# Substitutions in a minibinder against a DUF3793 protein

A histidine set among aromatic and aliphatic side chains marked the binding site on the target, a DUF3793 domain-containing protein from Eubacteriales. All structures and outcomes here were computed, and none was tested experimentally.

Target sequence: MSDKYLVDCCSGTLAAIKCASLFSCTPECDADLNDWIAEKNAELNTRGIHLYVLKRCESCALVYVFRISQLRRTLEDPKNRDFLLRYGYPVGTGDLYLCLSHLKERMRGCSSSTFPHEIGVFLGYPLCDVTGFIDNCGKNYTVSGLWKSYTGKEEAGRTFSRLNKCHHIYWQLWVSGRRSILQLTVAG

Starting binder, 63 residues: MLTEKERELIRELREVASKRGFVLDSDDPEEVIEEALDFAQYFDDSYKLQNKFDKIIDKYREE

Structure prediction before any mutation:
């Protein structure tokens, strides 16, 4: 497993601009993936970054990379909790890993018609944009970038621009060898 | 009946999605396009997946 996935797909999360990121990869085997996940958690947990495998399929894995304190705050927000209860999430337990386990189960065997769009909450997208997307079946959005926004057109656009600039800068610094993953990771 | 061009679009979009462990259900060209783009929003801080889908879609629409 290569560390490139963290810079290429998760720069906003490393920089503390986003709560979390999701990426896909093609590990050689389960042991290679598990060893890499354990190594990255050992390195990055001190900076507040955790990795969790959301899905394992025949040739791919989906890895969720998140800032644990930000995710905890997201899941404790009453509006987010009320929304997630509709999808069976155990939000009242105070155990965020029970919520991640439920999301993992919702991801099992899903297809485009059954995809758990509530994952947007876990990715730090504003709740109104998550509910707007679901309520409108992905149509009638105000602006589109990293996600489809239904409110705050200018604010969402500034966020998309900031994330894109962060990715460009982080990629250049990492590829050139000027910064390691740890040096690119904001503590918190 | 789907044209050959429509079948190629669907096949290419499904291939990209399947490499990320995702299944696109629809056999309707416009619906499968929307499903692919909806899916892309969850995976990258970068626009790479969206760009892969967009290239396939643009090829379909320019012919």
């Amino acid at each position: 497993m290569s560390d490139k996935y963290l810079v290429d797909c998760c720069s906003g999360t490393l920089a503390a601009i986003k709560c979390a990121s999701l990426f896909s990869c093609t590990p050689e085997c389960d042991a290679d993936l598990n060893d890499w996940i354990a190594e990255k958690n050992a390195e990055l947990n001190t900076r507040g970054i955790h990795l969790y495998v959301l899905k394992r399929c025949e040739s791919c894995a989906l890895v969720y990379v998140f800032r644990i304190s930000q995710l905890r705050r997201t899941l404790e927000d009453p509006k987010n909790r009320d929304f997630l209860l509709r999808y069976g999430y155990p939000v009242g337990t105070g155990d965020l890993y029970l919520c991640l386990s439920h999301l993992k189960e919702r991801m099992r065997g899903c297809s485009s018609s059954t995809f758990p769009h509530e994952i947007g909450v876990f990715l730090g997208y504003p709740l109104c944009d998550v509910t707007g997307f679901i309520d409108n079946c992905g149509k009638n959005y105000t602006v589109s970038g990293l996600w489809k926004s239904y409110t705050g057109k200018e604010e969402a656009g500034r966020t998309f621009s900031r994330l894109n600039k962060c990715h460009h800068i982080y990629w250049q610094l990492w590829v050139s060898g000027r910064r390691s993953i740890l040096q690119l990771t904001v503590a918190g | 009946m789907l044209t050959e061009k429509e079948r190629e679009l669907i096949r290419e979009l499904r291939e990209v999605a399947s490499k990320r462990g995702f299944v696109l259900d629809s056999d309707d060209p416009e619906e499968v396009i929307e499903e692919a783009l909806d899916f892309a929003q969850y995976f990258d801080d970068s626009y790479k997946l969206q760009n892969k889908f967009d290239k396939i879609i643009d090829k379909y629409r320019e012919e």

In the starting model, that histidine, target His117, hydrogen-bonded to Tyr42 on the binder's second helix. Binder Phe43 lay against target Leu22, Phe23 and Leu62, while binder Val23 and Asp25 met a serine-rich target loop. Each step was compared with the parent sequence, meaning the best design up to that point.

## Step 1: Leu24Ile/Gln41Leu

Against the parent sequence, Leu24Ile/Gln41Leu likely tied on predicted binding. Binder loop residue 24 only grazed target Ser112 in either form. On the second helix, Leu41 kept the backbone hydrogen bond to target Tyr125 and leaned on Lys148 instead of Phe133. Neither substitution was kept.

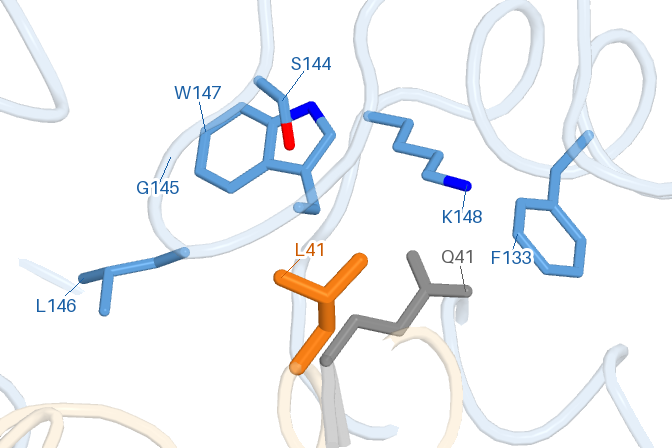
Gln41Leu near target Phe133 and Lys148, with the old side chain gray, the new one orange and target residues blue. Only one of the repeated predictions is pictured each time, with dashes for its possible hydrogen bonds; the text follows the consensus of the predictions, so the two can differ.

## Step 2: Asp38Asn

Per the model, binding after Asp38Asn moved neither up nor down appreciably. This second-helix residue still rested on target Phe133, and its salt bridge to Lys148 became a hydrogen bond, suggesting that the charge was dispensable. The parent sequence stood.

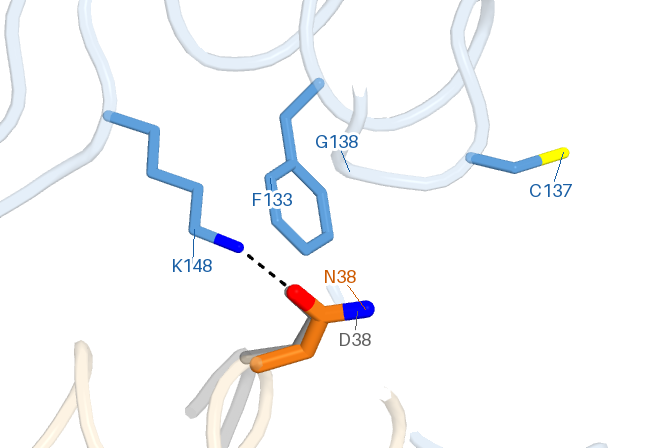
Asp38Asn beside target Phe133 and Lys148.

## Step 3: Gln41Phe/Tyr42Ile

With Gln41Phe/Tyr42Ile, the complex was expected to form less readily. Binder Gln41 had touched target Phe133, and Tyr42 had nestled among target Phe115, His117, Ile119, Leu123 and Tyr125. Isoleucine plausibly filled that pocket poorly, but the variant could not be placed reliably, and either substitution might have contributed. Both were dropped.

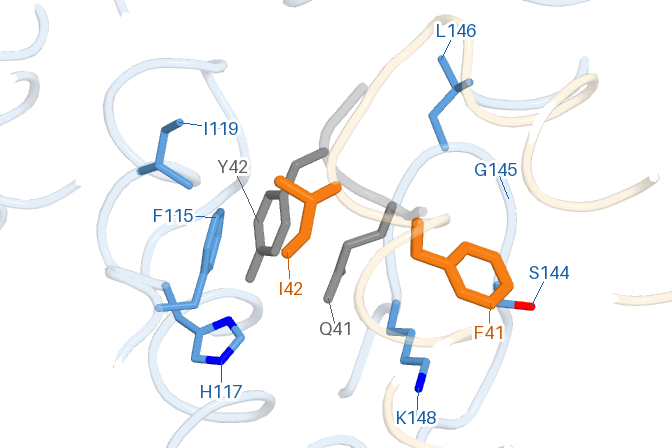
Gln41Phe/Tyr42Ile with target Phe115, His117, Ile119 and Lys148.

## Step 4: Arg20Tyr/Ile33Val/Tyr42Ala

When Arg20Tyr/Ile33Val/Tyr42Ala was introduced, the modelled complex was far weaker. Arg20, on the binder's first helix, had touched target Ser24, while Ile33 on the second had no lasting target contact. Alanine would leave the tyrosine pocket nearly empty, although this rejected variant's geometry was too uncertain to confirm it.

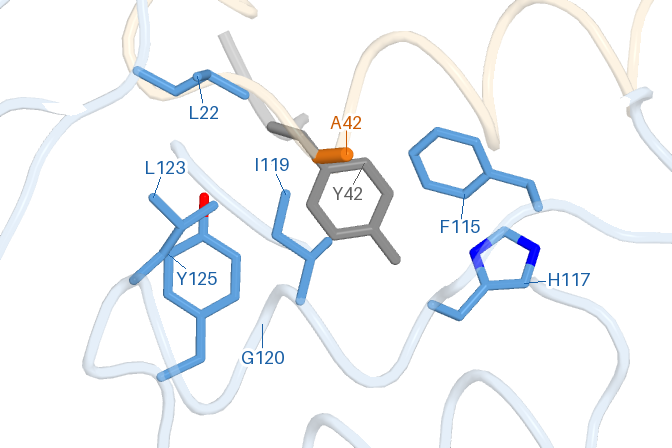
Tyr42Ala among target Phe115, His117, Leu123 and Tyr125.

## Step 5: Arg20Tyr/Glu34Asp/Tyr42Arg

Logged Arg20Tyr/Glu34Asp/Tyr42Arg. Predicted affinity for the target: greatly worsened. No dependable binding geometry emerged. Binder Glu34, on the second helix, had merely brushed target Lys148, so a likelier cost was bringing charged Arg42 to a largely nonpolar pocket. The set was discarded.

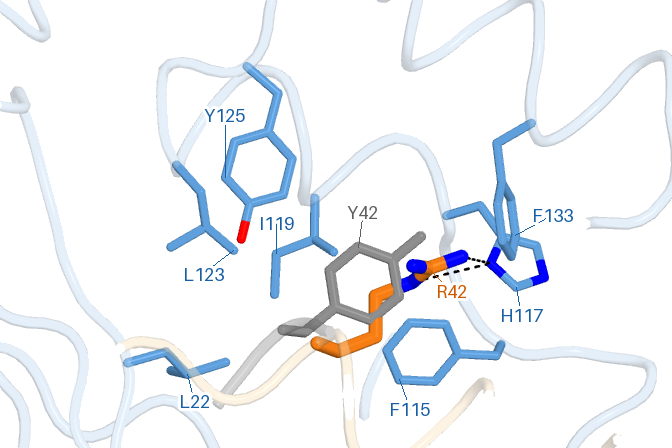
Tyr42Arg among target Phe115, His117, Ile119 and Phe133.

## Step 6: Asp25Asn/Tyr42Leu/Asp45Val

The binder was altered by Asp25Asn/Tyr42Leu/Asp45Val, and its computed grip loosened sharply. In the binder's loops, Asp25 had hydrogen-bonded to target Ser111, Ser112 and Ser113, and Asp45 to the target's Gly12 backbone. Leucine, though hydrophobic, lacked tyrosine's ring and hydroxyl. The new contacts remained unresolved, and nothing was retained.

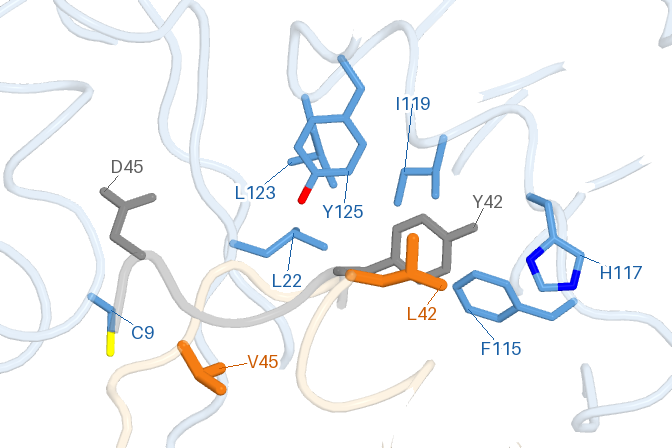
Tyr42Leu/Asp45Val with target Cys9, Phe115 and His117.

## Step 7: Asp25Glu/Glu35Lys/Tyr42Lys

Against the parent sequence, Asp25Glu/Glu35Lys/Tyr42Lys likely lost heavily on predicted binding. Binder Asp25 and second-helix Glu35 had both hydrogen-bonded to target Ser112. Lengthening one and reversing the other's charge may have compounded the loss of Tyr42, but no trustworthy structure was available to show this. The parent sequence remained.

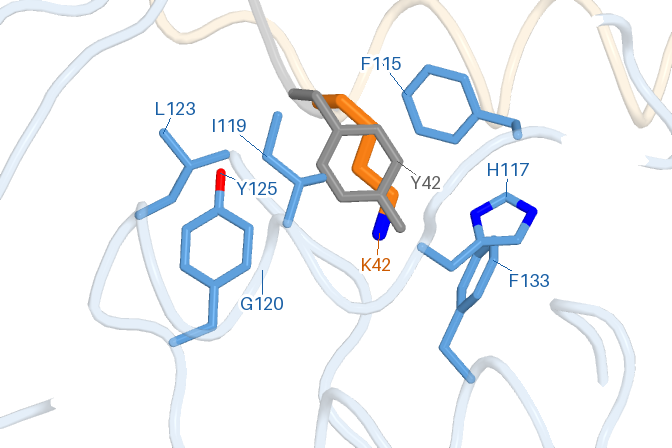
Tyr42Lys among target Phe115, His117 and Tyr125.

## Step 8: Phe22Ile/Asp38Ser

Per the model, binding after Phe22Ile/Asp38Ser stayed about level. In the binder's loop, Ile22 met target Phe115 as phenylalanine had, so a ring seemed unnecessary there. Binder Ser38 still touched target Phe133 but gave up the link to Lys148. The pair was not carried forward.

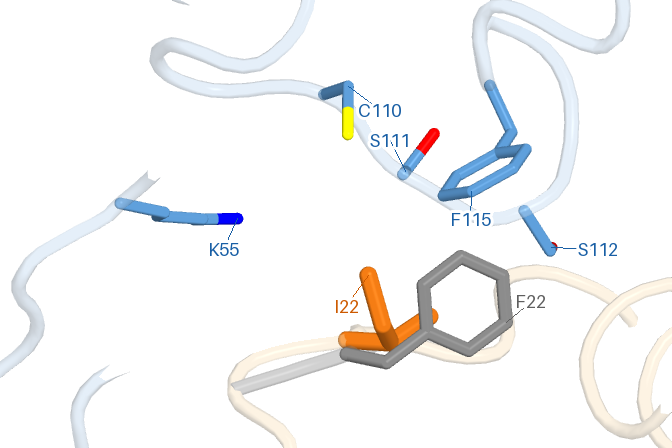
Phe22Ile near target Lys55, Cys110 and Phe115.

## Step 9: Glu35His/Phe39Leu/Glu63Gln

With Glu35His/Phe39Leu/Glu63Gln, the complex was expected to form far more readily. On the binder's second helix, Leu39 settled against target Phe115, whereas Phe39 had made no persistent target contact. Binder His35 preserved the hydrogen bond to target Ser112, and terminal residue 63 stayed uninvolved. Better nonpolar fit at position 39 was a plausible reason, though no substitution was isolated. This became the parent sequence.

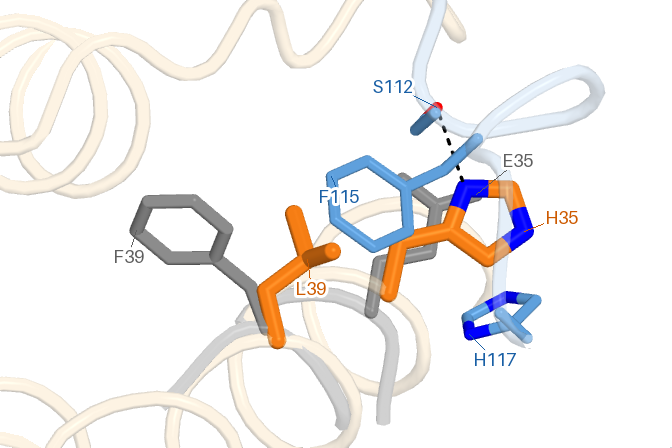
Glu35His/Phe39Leu with target Ser112, Phe115 and His117.

## Step 10: Val23Ile/Tyr42Leu

When Val23Ile/Tyr42Leu was introduced, the predicted complex was much weaker. Binder Ile23 maintained the loop's backbone pairing with target Ser112 and touched Ser111. Binder Leu42, however, reached only target Phe115, losing the His117 hydrogen bond and the rest of the pocket. That pointed to the missing tyrosine as the main cost, and the pair was dropped.

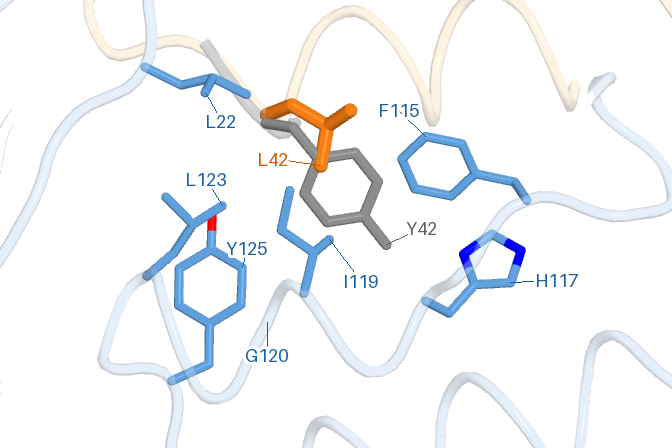
Tyr42Leu among target Phe115, His117, Ile119 and Leu123.

## Step 11: Asp38Asn/Lys48Arg

Logged Asp38Asn/Lys48Arg. Predicted affinity for the target: improved. Binder Asn38 again hydrogen-bonded to target Lys148, and third-helix Arg48 kept the salt bridge to target Asp8. Binder Asp25 also regained hydrogen bonding to target Ser113, lost in step 9. Asp38Asn alone had tied, hinting that arginine's broad charged group helped, but that test used an earlier parent. Both substitutions were carried forward.

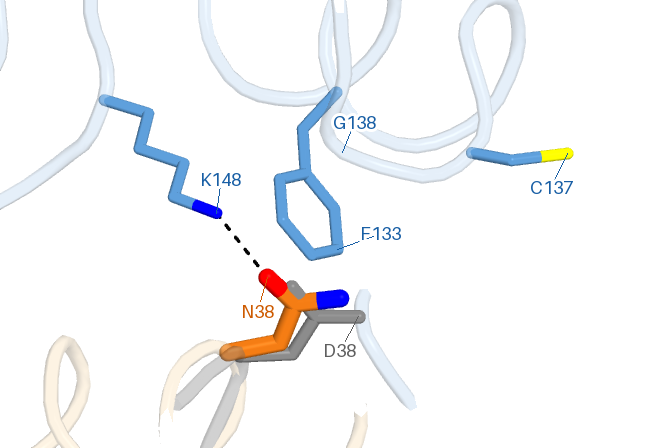
Asp38Asn near target Phe133, Cys137 and Lys148.

## Step 12: Asp44Gly

The binder was altered by Asp44Gly, and its modelled grip loosened. In the parent, loop residue Asp44 had touched target Cys9, formed a salt bridge with Lys18 and hydrogen-bonded to Ser21. Glycine held none of these contacts, and the binder shifted on the target. The aspartate appeared to anchor its loop, and it stayed.

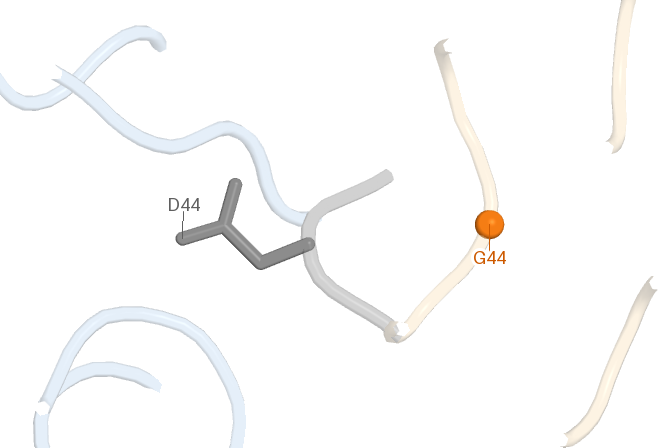
Asp44Gly with the old binder overlaid on the new pose and no target residue close enough to draw.

## Step 13: Tyr42Arg/Phe43Tyr/Arg48Gln

Against the parent sequence, Tyr42Arg/Phe43Tyr/Arg48Gln likely lost by a wide margin on predicted binding. Binder Arg42 reached much of the pocket and bonded to the target's His117 backbone, perhaps at the price of burying a charge. Binder Tyr43 kept target Leu62 but lost Leu22 and Phe23, while binder Gln48 reduced the salt bridge with target Asp8 to a hydrogen bond. Any of these could have hurt, and none was kept.

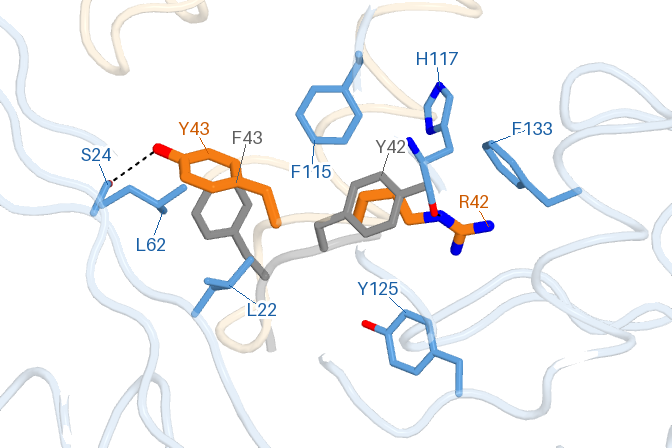
Tyr42Arg/Phe43Tyr with target Leu22, Leu62, Phe115 and His117.

## Step 14: Phe53Tyr

Per the model, binding after Phe53Tyr moved upward. Neither side chain at this third-helix position engaged the target consistently, so the contacts did not explain the gain. Tyr53 joined the parent sequence.

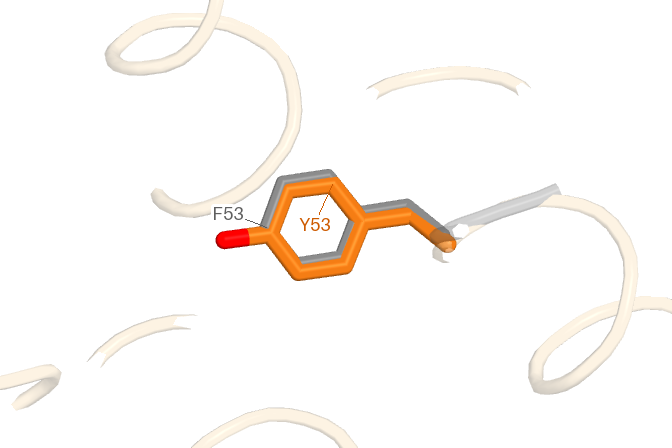
Phe53Tyr, with no target residue near enough to draw.

## Step 15: Gln41Arg

With Gln41Arg, the complex was expected to form less readily. Arginine kept the backbone bond to target Tyr125, bonded to the Gly145 backbone and lay against Lys148. It lost glutamine's packing with target Phe133 and Trp147 and its bond to the Lys148 backbone. Since leucine had been tolerated beside that lysine in step 1, repulsion between positive charges may have contributed. Gln41 was retained.

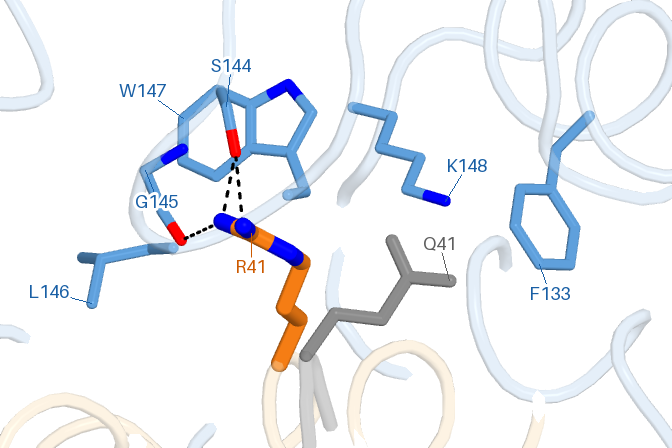
Gln41Arg beside target Phe133, Gly145, Trp147 and Lys148.

## Step 16: Tyr42Val/Asp44Leu

When Tyr42Val/Asp44Leu was introduced, the computed complex was far weaker. Binder Val42 touched only target Phe115, and binder Leu44 lost the contacts with target Cys9, Lys18 and Ser21. An underfilled pocket and a missing polar anchor probably both mattered. The pair was rejected.

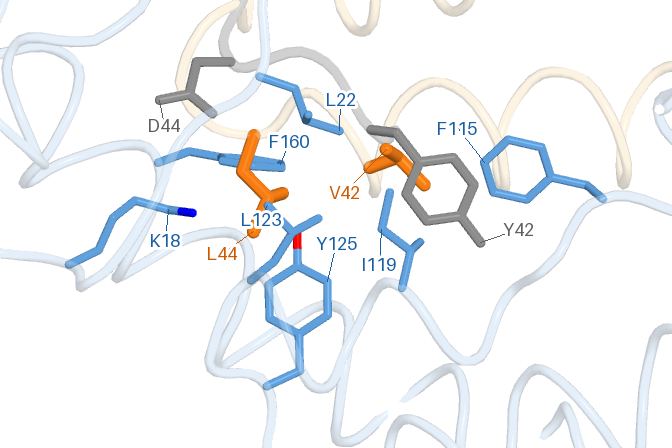
Tyr42Val/Asp44Leu with target Lys18, Phe115, Ile119 and Tyr125.

## The resulting design

The best design came from step 14 and carried Glu35His/Asp38Asn/Phe39Leu/Lys48Arg/Phe53Tyr/Glu63Gln. It was predicted to bind far better than the starting binder, with a confidently modelled interface.

Final sequence: MLTEKERELIRELREVASKRGFVLDSDDPEEVIEHALNLAQYFDDSYRLQNKYDKIIDKYREQ

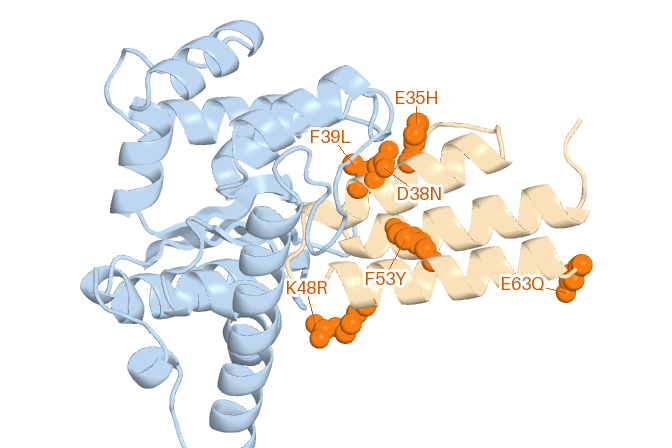
The final complex, with the target pale blue, the binder pale orange and side chains that differ from the start as orange spheres.

## What the predictions favored

Above all, the predictions favored tyrosine at binder position 42, with a ring to fill the pocket and a hydroxyl suited to target His117. Every variant with a small, aliphatic or positively charged replacement fared worse, though each carried other substitutions too. The best design flanked it with nonpolar Leu39 against target Phe115 and Phe43 against target Leu22, Phe23 and Leu62.

Around this core, the favored binder offered polar partners: Asp44 for target Lys18 and Ser21, Arg48 for target Asp8, neutral Gln41 near target Lys148, and Asp25 and His35 for the target's serine loop. Binder positions 22 and 38 tolerated the changes tried, and Tyr53 helped without a lasting target contact. The predictions argued against replacing Tyr42, stripping the side chain from Asp44 or placing arginine at position 41.